Client: The target is an ABM domain-containing protein: MFVATNRLFVPEDRAEEFEAHFRDNMRTYLPGVPGLRRSTLLRPTRPDQPYVSVNEFDTEEDFTAWVRSDSFKEAHKRNAGIARHVTGNAVETFQPTEDLVLIAS

The starting minibinder is: SSSSSSEEDEYIEQLYLKMSRKMDKRIRKLLKKKGLSEVTYEELRAVFKILFQFYAPLLAKGEIDEEEIFRYLEDFIEDFLQ

Co-folded model of the target and the binder:
């Protein structure tokens, strides 16, 4: 599994607009992306913290193919209006270590 | 700031600034030619910053080079401004 994140700092007075538009963008452009298992937008619990977009791919090659794809390009084109409100961002990539699966009964 | 892991970060940042200046001249020329607003400039600049951060890890691994990134960004700008 290969995980890509984008931390997105958004002013509090723009947060509702950002969140709604970003979610609509996710619903439009992420279904059908090869190897994309799950996509999550994490809402900060305090105003000095960023939103975090989390995309979980089967492989690093699937992430690379997504970055080069028309779907990726169209998604970012569509998001330009809310991107102008982002005051800072950071893209980072990860490979998970060992999972601990916990089941409550 | 530390000297070891920051060398790659410094290279990536300097590349961003270099590409940003080249693309800025291109964007300004196209906006003037098409009569487009400063809001459009702000939108395109914001997206450029985000797109570059997705390309930077690929560049660091040698999977893409500077020329290829420049072509992708140039194509994106032309498509965005249609």
């Amino acid at each position: 599994m290969f995980v890509a994140t984008n931390r997105l700092f958004v002013p509090e007075d723009r947060a509702e607009e950002f969140e709604a538009h970003f979610r609509d963008n996710m619903r439009t452009y992420l279904p059908g992306v090869p190897g994309l298992r799950r996509s999550t937008l994490l809402r900060p619990t305090r105003p000095d913290q960023p939103y975090v977009s989390v995309n979980e791919f089967d492989t690093e090659e699937d992430f690379t193919a997504w970055v080069r794809s028309d779907s990726f390009k169209e998604a970012h084109k569509r998001n330009a209006g809310i991107a102008r409100h982002v005051t800072g961002n950071a893209v980072e990539t990860f490979q998970p270590t060992e999972d601990l699966v916990l089941i409550a009964s | 700031s530390s000297s070891s892991s920051s060398e790659e970060d410094e290279y990536i940042e300097q590349l961003y600034l270099k590409m940003s200046r080249k693309m800025d001249k291109r964007i300004r020329k196209l906006l003037k030619k098409k009569g487009l607003s400063e809001v459009t400039y702000e939108e395109l600049r914001a997206v450029f910053k985000i797109l570059f951060q997705f390309y930077a890890p690929l560049l660091a691994k040698g999977e893409i080079d500077e020329e290829e990134i420049f072509r992708y960004l140039e194509d994106f700008i032309e498509d965005f401004l249609q």

Consultant: All structures and outcomes here are computed, not measured, so real binding may differ.

Client: Binder Ile50, in helix 2, only grazes target Asn6, His76, Ala83 and Asn89. Does I50L reduce affinity?

Consultant: Yes, predicted affinity decreases. Leucine rests against target Ala83 and Asn89, but binder Glu42 and Glu43 lose contact with target Arg84. Its different branching may nudge the helix.

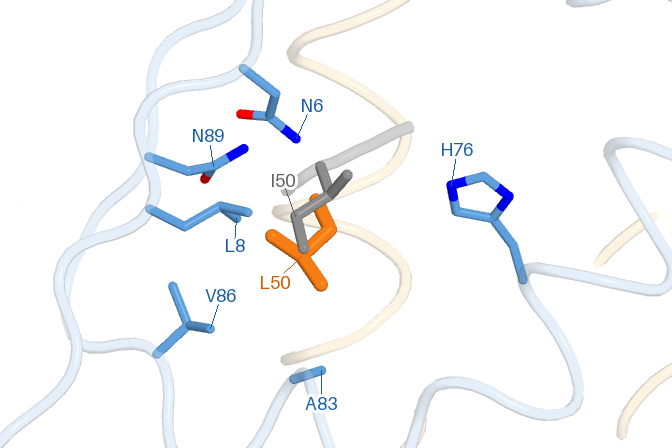
I50L near target Ala83 and Asn89, with the old side chain gray, the new one orange and target residues blue. Dashes in these pictures mark polar contacts in a single prediction; some don't hold up in repeat predictions, and the text doesn't count them.

Client: Binder Phe54 nestles among target Phe63, Trp66, Val67, Phe72 and Val91, while binder Phe76, in helix 3, meets target Lys73, His76 and Lys77. How does F54Y/F76Y change affinity?

Consultant: Predicted affinity falls. Binder Tyr54 keeps its neighbors, but Tyr76 retains only target Lys77. Either hydroxyl could be costly to bury.

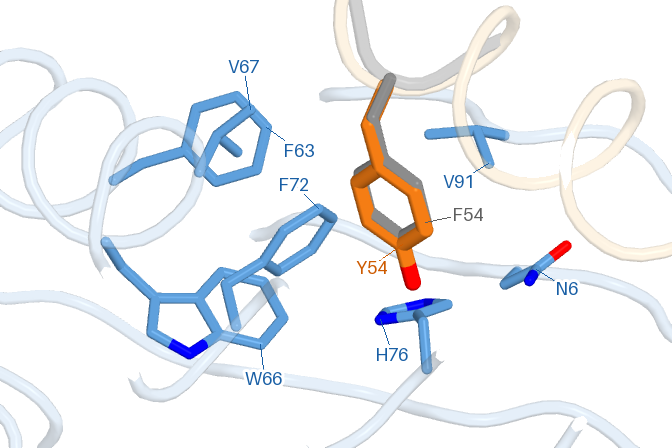
F54Y among target Phe63, Trp66 and Phe72.

Client: Binder Leu58 touches target Thr64 and Val67, and binder Asp79 pairs with target Lys77. Is L58F/D79H stronger or weaker than the incumbent, our best design so far?

Consultant: Weaker, by prediction. Phenylalanine keeps leucine's partners, but histidine loses the salt bridge, and binder Gln53 releases target Asn89. Either swap could be responsible.

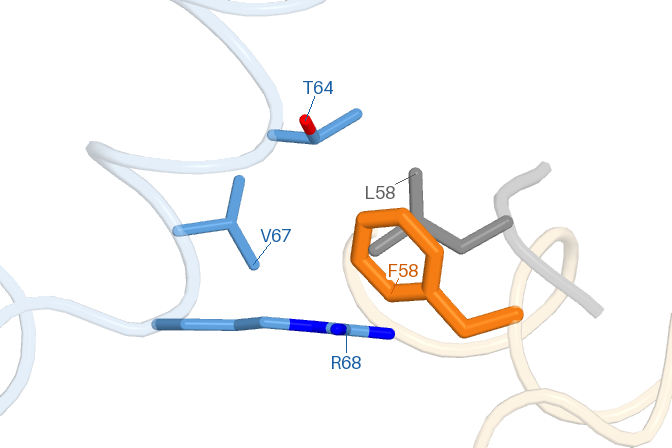
L58F beside target Thr64 and Val67.

Client: Binder Glu43 lies against target Ala80, Gly81 and Arg84, and binder Lys61 pairs with target Glu60. Does E43D/K61R reduce affinity?

Consultant: Yes, it is expected to. The shorter aspartate bridges to target Arg84, apparently at binder Glu42's expense, while the new arginine hardly reaches Glu60.

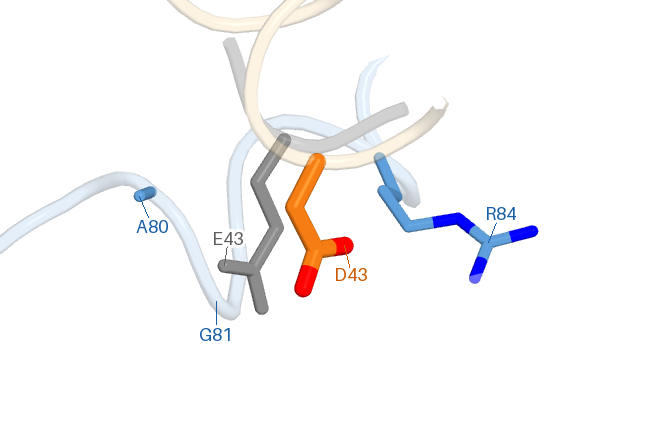
E43D beside target Ala80, Gly81 and Arg84.

Client: What does F76D do, replacing the binder's ring against target Lys73, His76 and Lys77?

Consultant: Predicted affinity falls sharply, and no reliable binding arrangement emerges. Despite the lysines' charge, this patch probably needs a large nonpolar group against their hydrocarbon stems.

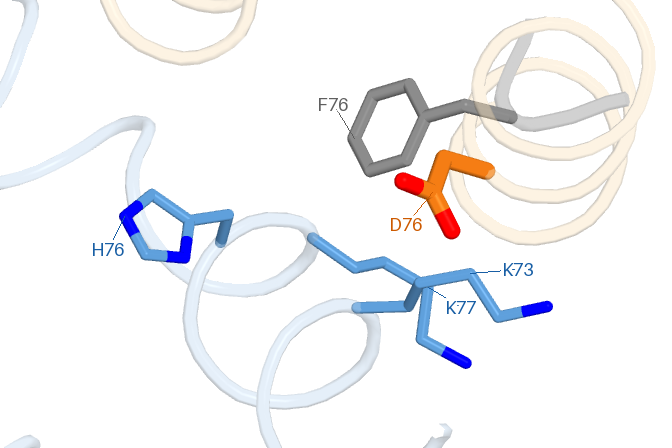
F76D with target Lys73, His76 and Lys77.

Client: Binder Lys49 brushes target Asn89. Binder Glu63, in a loop, sits near target Glu60 and hydrogen-bonds through its backbone to target Arg68. Is K49R/E63R stronger or weaker?

Consultant: Stronger in the predictions, so this mutant becomes the incumbent. Binder Arg63 keeps the backbone bond and forms a salt bridge with Glu60, while Arg49 still only brushes the target. Turning repulsion into attraction plausibly helps, though neither swap is isolated.

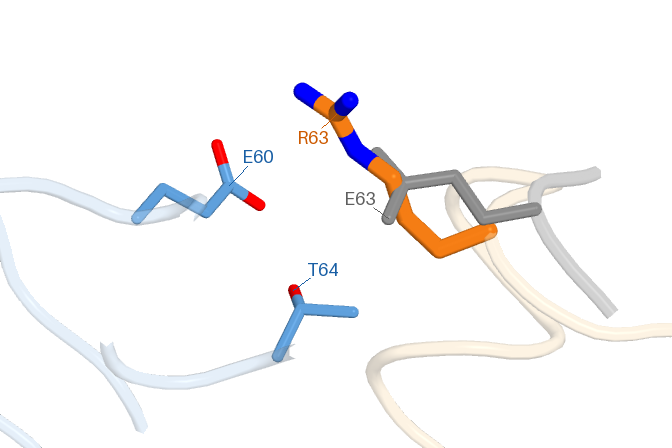
E63R near target Glu60 and Thr64.

Client: Binder Leu51 contacts target Phe72 and His76, and binder Lys61 still pairs with target Glu60. Does L51M/K61A reduce affinity?

Consultant: No, predicted affinity increases, and both swaps carry forward. Methionine keeps the same partners, binder Phe54 gains target His76, and alanine gives up the salt bridge. Perhaps flexible methionine fits better, or binder Arg63 makes the lysine redundant.

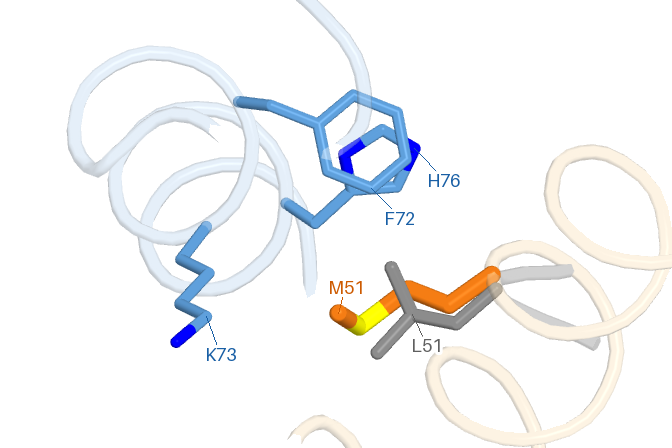
L51M beside target Phe72, Lys73 and His76.

Client: Binder Ile50 now rests on target Ala83, and the binder's loop residue Ile64 skims target Arg68. How does I50V/I64Q change affinity?

Consultant: Predicted affinity drops steeply. Valine meets target His76 instead. Glutamine hydrogen-bonds to Arg68, but binder Arg63 loses its own bond there, and binder Leu58 leaves target Val67. The new bond may not repay that disruption.

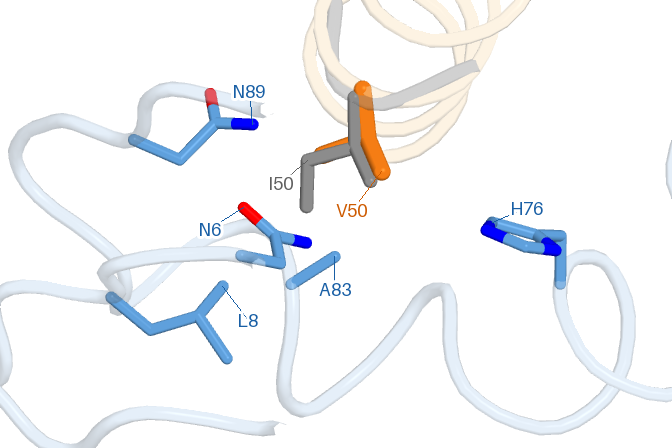
I50V near target His76 and Ala83.

Client: Binder Phe54 fills the target's aromatic pocket, and binder Arg63 holds target Glu60 and Arg68. Is F54M/R63Y stronger or weaker?

Consultant: Much weaker, as modelled. The binder shifts, and methionine touches only target His76. Tyrosine hydrogen-bonds to Glu60 but offers no charge. Vacating the pocket likely hurts, though both swaps may contribute.

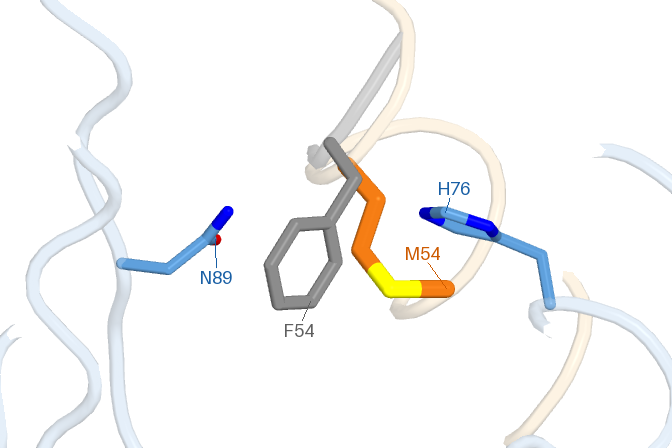
F54M near target His76 and Asn89, with the old binder overlaid on the new pose.

Client: In the incumbent, binder Arg49 hydrogen-bonds to the backbone of target Val86, and binder Arg63 pairs with target Glu60. Does R49L/R63Q reduce affinity?

Consultant: Yes, computed affinity decreases. Both interactions disappear, though the backbone bond to target Arg68 survives. At least one arginine seems useful.

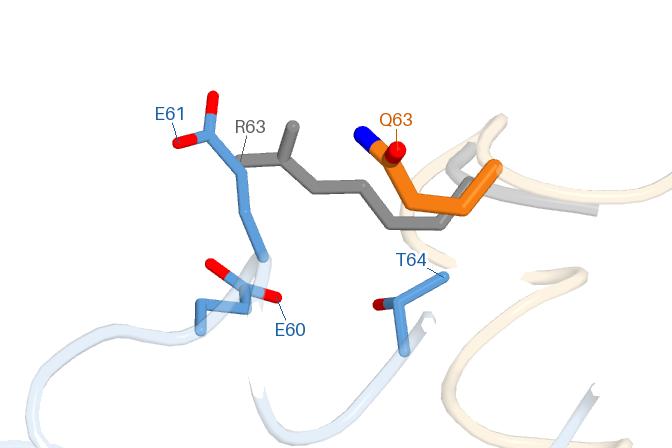
R63Q near target Glu60, Glu61 and Thr64.

Client: Binder Tyr55 leans on target Val67. What happens with Y55F/R63H, which also replaces target Glu60's arginine partner?

Consultant: Predicted affinity falls a long way. The binder repositions, with phenylalanine on target Phe72 and histidine hydrogen-bonded to target Thr64. Salt bridges to target Glu60 and Arg84 vanish, which may explain the drop.

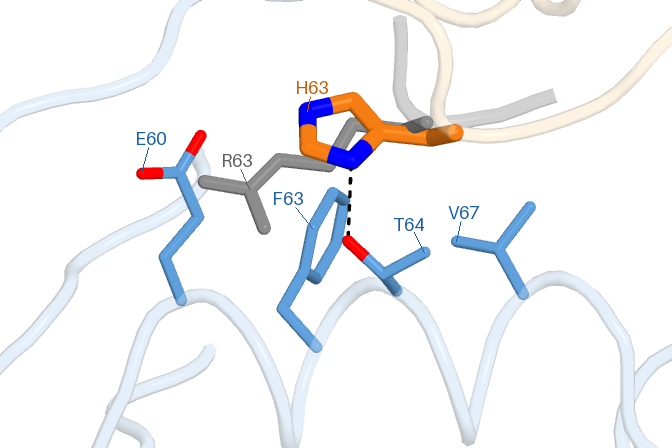
R63H near target Glu60, Phe63 and Thr64, with the old binder overlaid on the new pose.

Client: Binder Pro57, in helix 2, touches target Thr93. Is P57V stronger or weaker than the incumbent?

Consultant: Stronger, by prediction, and the swap is kept. Valine reaches target Phe63 and Val91, and binder Gln53 gains a bond to the backbone of target Asn89. Valine probably extends the hydrophobic patch, and removing proline may regularize the helix.

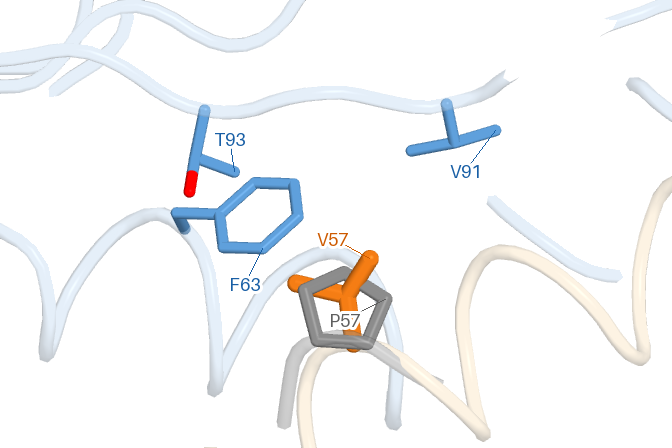
P57V beside target Phe63, Val91 and Thr93.

Client: Binder Phe54 occupies its pocket, and binder Tyr55 now contacts target Val67 and Phe72. Does F54T/Y55F reduce affinity?

Consultant: Yes, modelled affinity decreases. Threonine misses target Trp66 and Val91, and the new phenylalanine keeps only Val67. An underfilled pocket is a likely cause, but losing tyrosine's hydroxyl may also matter.

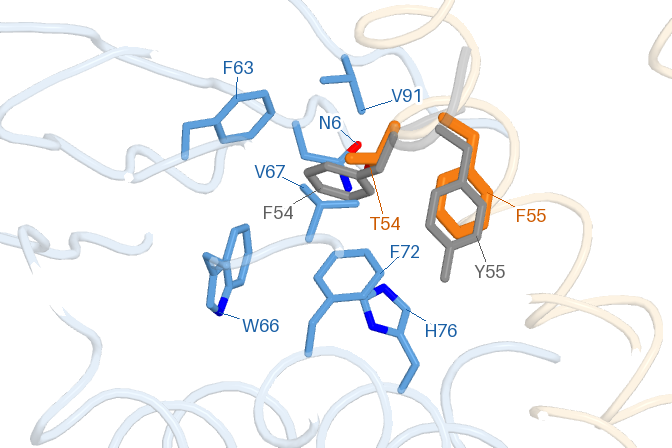
F54T/Y55F among target Trp66, Val67, Phe72 and Val91.

Client: Binder Asp79 pairs with target Lys77 but sits near target Glu74. How does D79S change affinity?

Consultant: Predicted affinity holds steady, so the incumbent stays. Serine makes a backbone hydrogen bond with Lys77. Lost attraction and relieved repulsion may cancel.

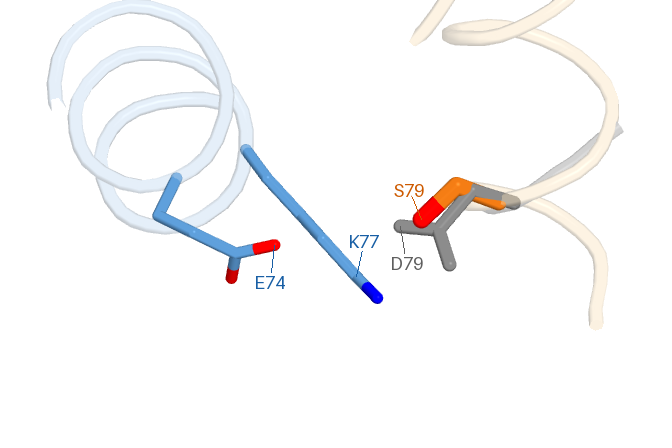
D79S near target Glu74 and Lys77.

Client: Binder Asp9 and Arg26, in helix 1, have no lasting contact with the target. Is D9K/R26L stronger or weaker?

Consultant: Neither: this mutant is predicted about on par and is not adopted. The new residues also stay off the interface, presumably why little changes.

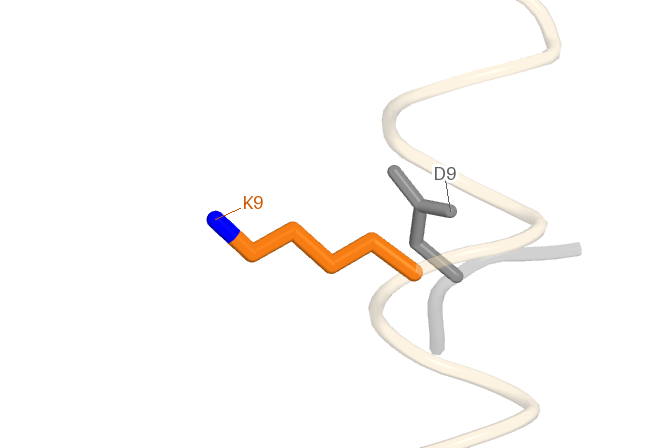
D9K, with no target residue close enough to draw.

Client: Binder Phe80, in helix 3, covers target Lys77 and Ala80. Does F80Y reduce affinity?

Consultant: No, predicted affinity is steady, and phenylalanine stays. Tyrosine covers the same residues, suggesting there is room for its hydroxyl.

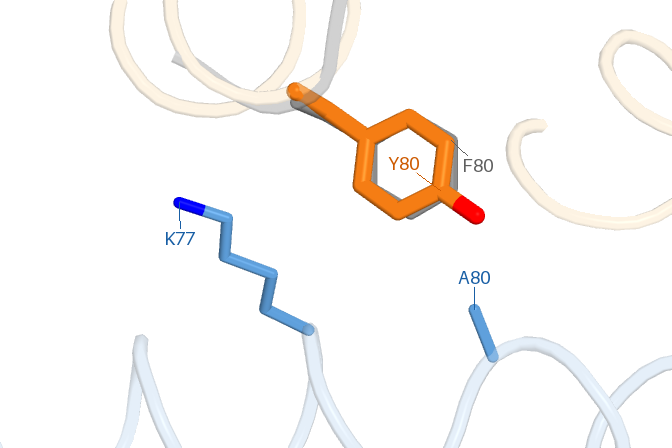
F80Y beside target Lys77 and Ala80.

Client: Binder Ile64 now rests against target Arg68. What does I64M/F80Y do, repeating that ring swap?

Consultant: Expected affinity is about unchanged, and neither swap is kept. Methionine scarcely meets Arg68, while tyrosine preserves the ring's contacts, so that loop packing seems to contribute little.

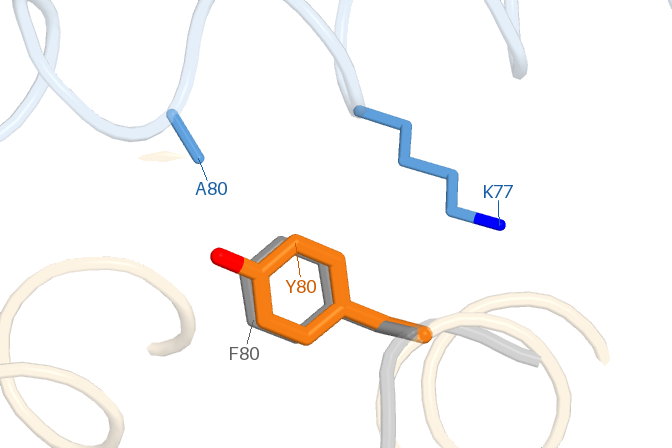
F80Y in the double mutant, with target Lys77 and Ala80.

Client: Which design is best overall?

Consultant: K49R/L51M/P57V/K61A/E63R, which has a confidently modelled interface and is predicted to bind far better than the start: SSSSSSEEDEYIEQLYLKMSRKMDKRIRKLLKKKGLSEVTYEELRAVFRIMFQFYAVLLAAGRIDEEEIFRYLEDFIEDFLQ

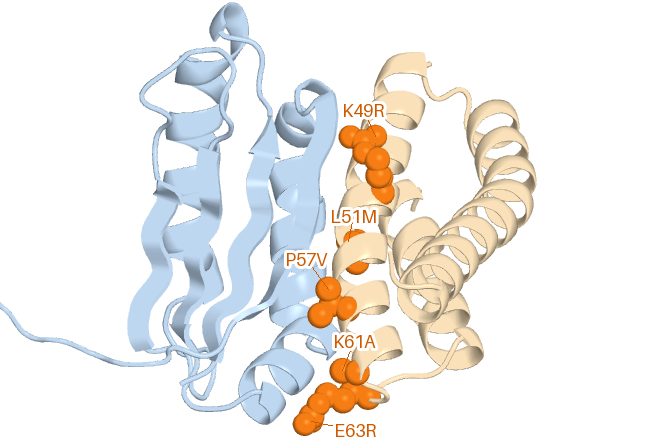
The final complex, with the target pale blue, the binder pale orange and side chains that differ from the start as orange spheres.

Client: What does this target want from a binder?

Consultant: The predictions favor a hydrophobic face on binder helix 2: Phe54 in the aromatic pocket, flanked by Met51, Tyr55 and Leu58, with isoleucine at 50 and valine rather than proline at 57. On helix 3, they favor phenylalanine at 76 against the target's lysines, and accept phenylalanine or tyrosine at 80.

Around that core, they favor complementary polar groups: binder Arg63 by target Glu60 and Glu61, binder Glu42 by target Arg84, binder Glu68 and Tyr72 by target Arg68, and binder Arg49 and Gln53 bonding to the target's backbone.

They argue against aspartate at binder position 76 and leucine at 50. Every mutant replacing binder Phe54 or Arg63 also fares worse, although each carries a second swap that may share the blame.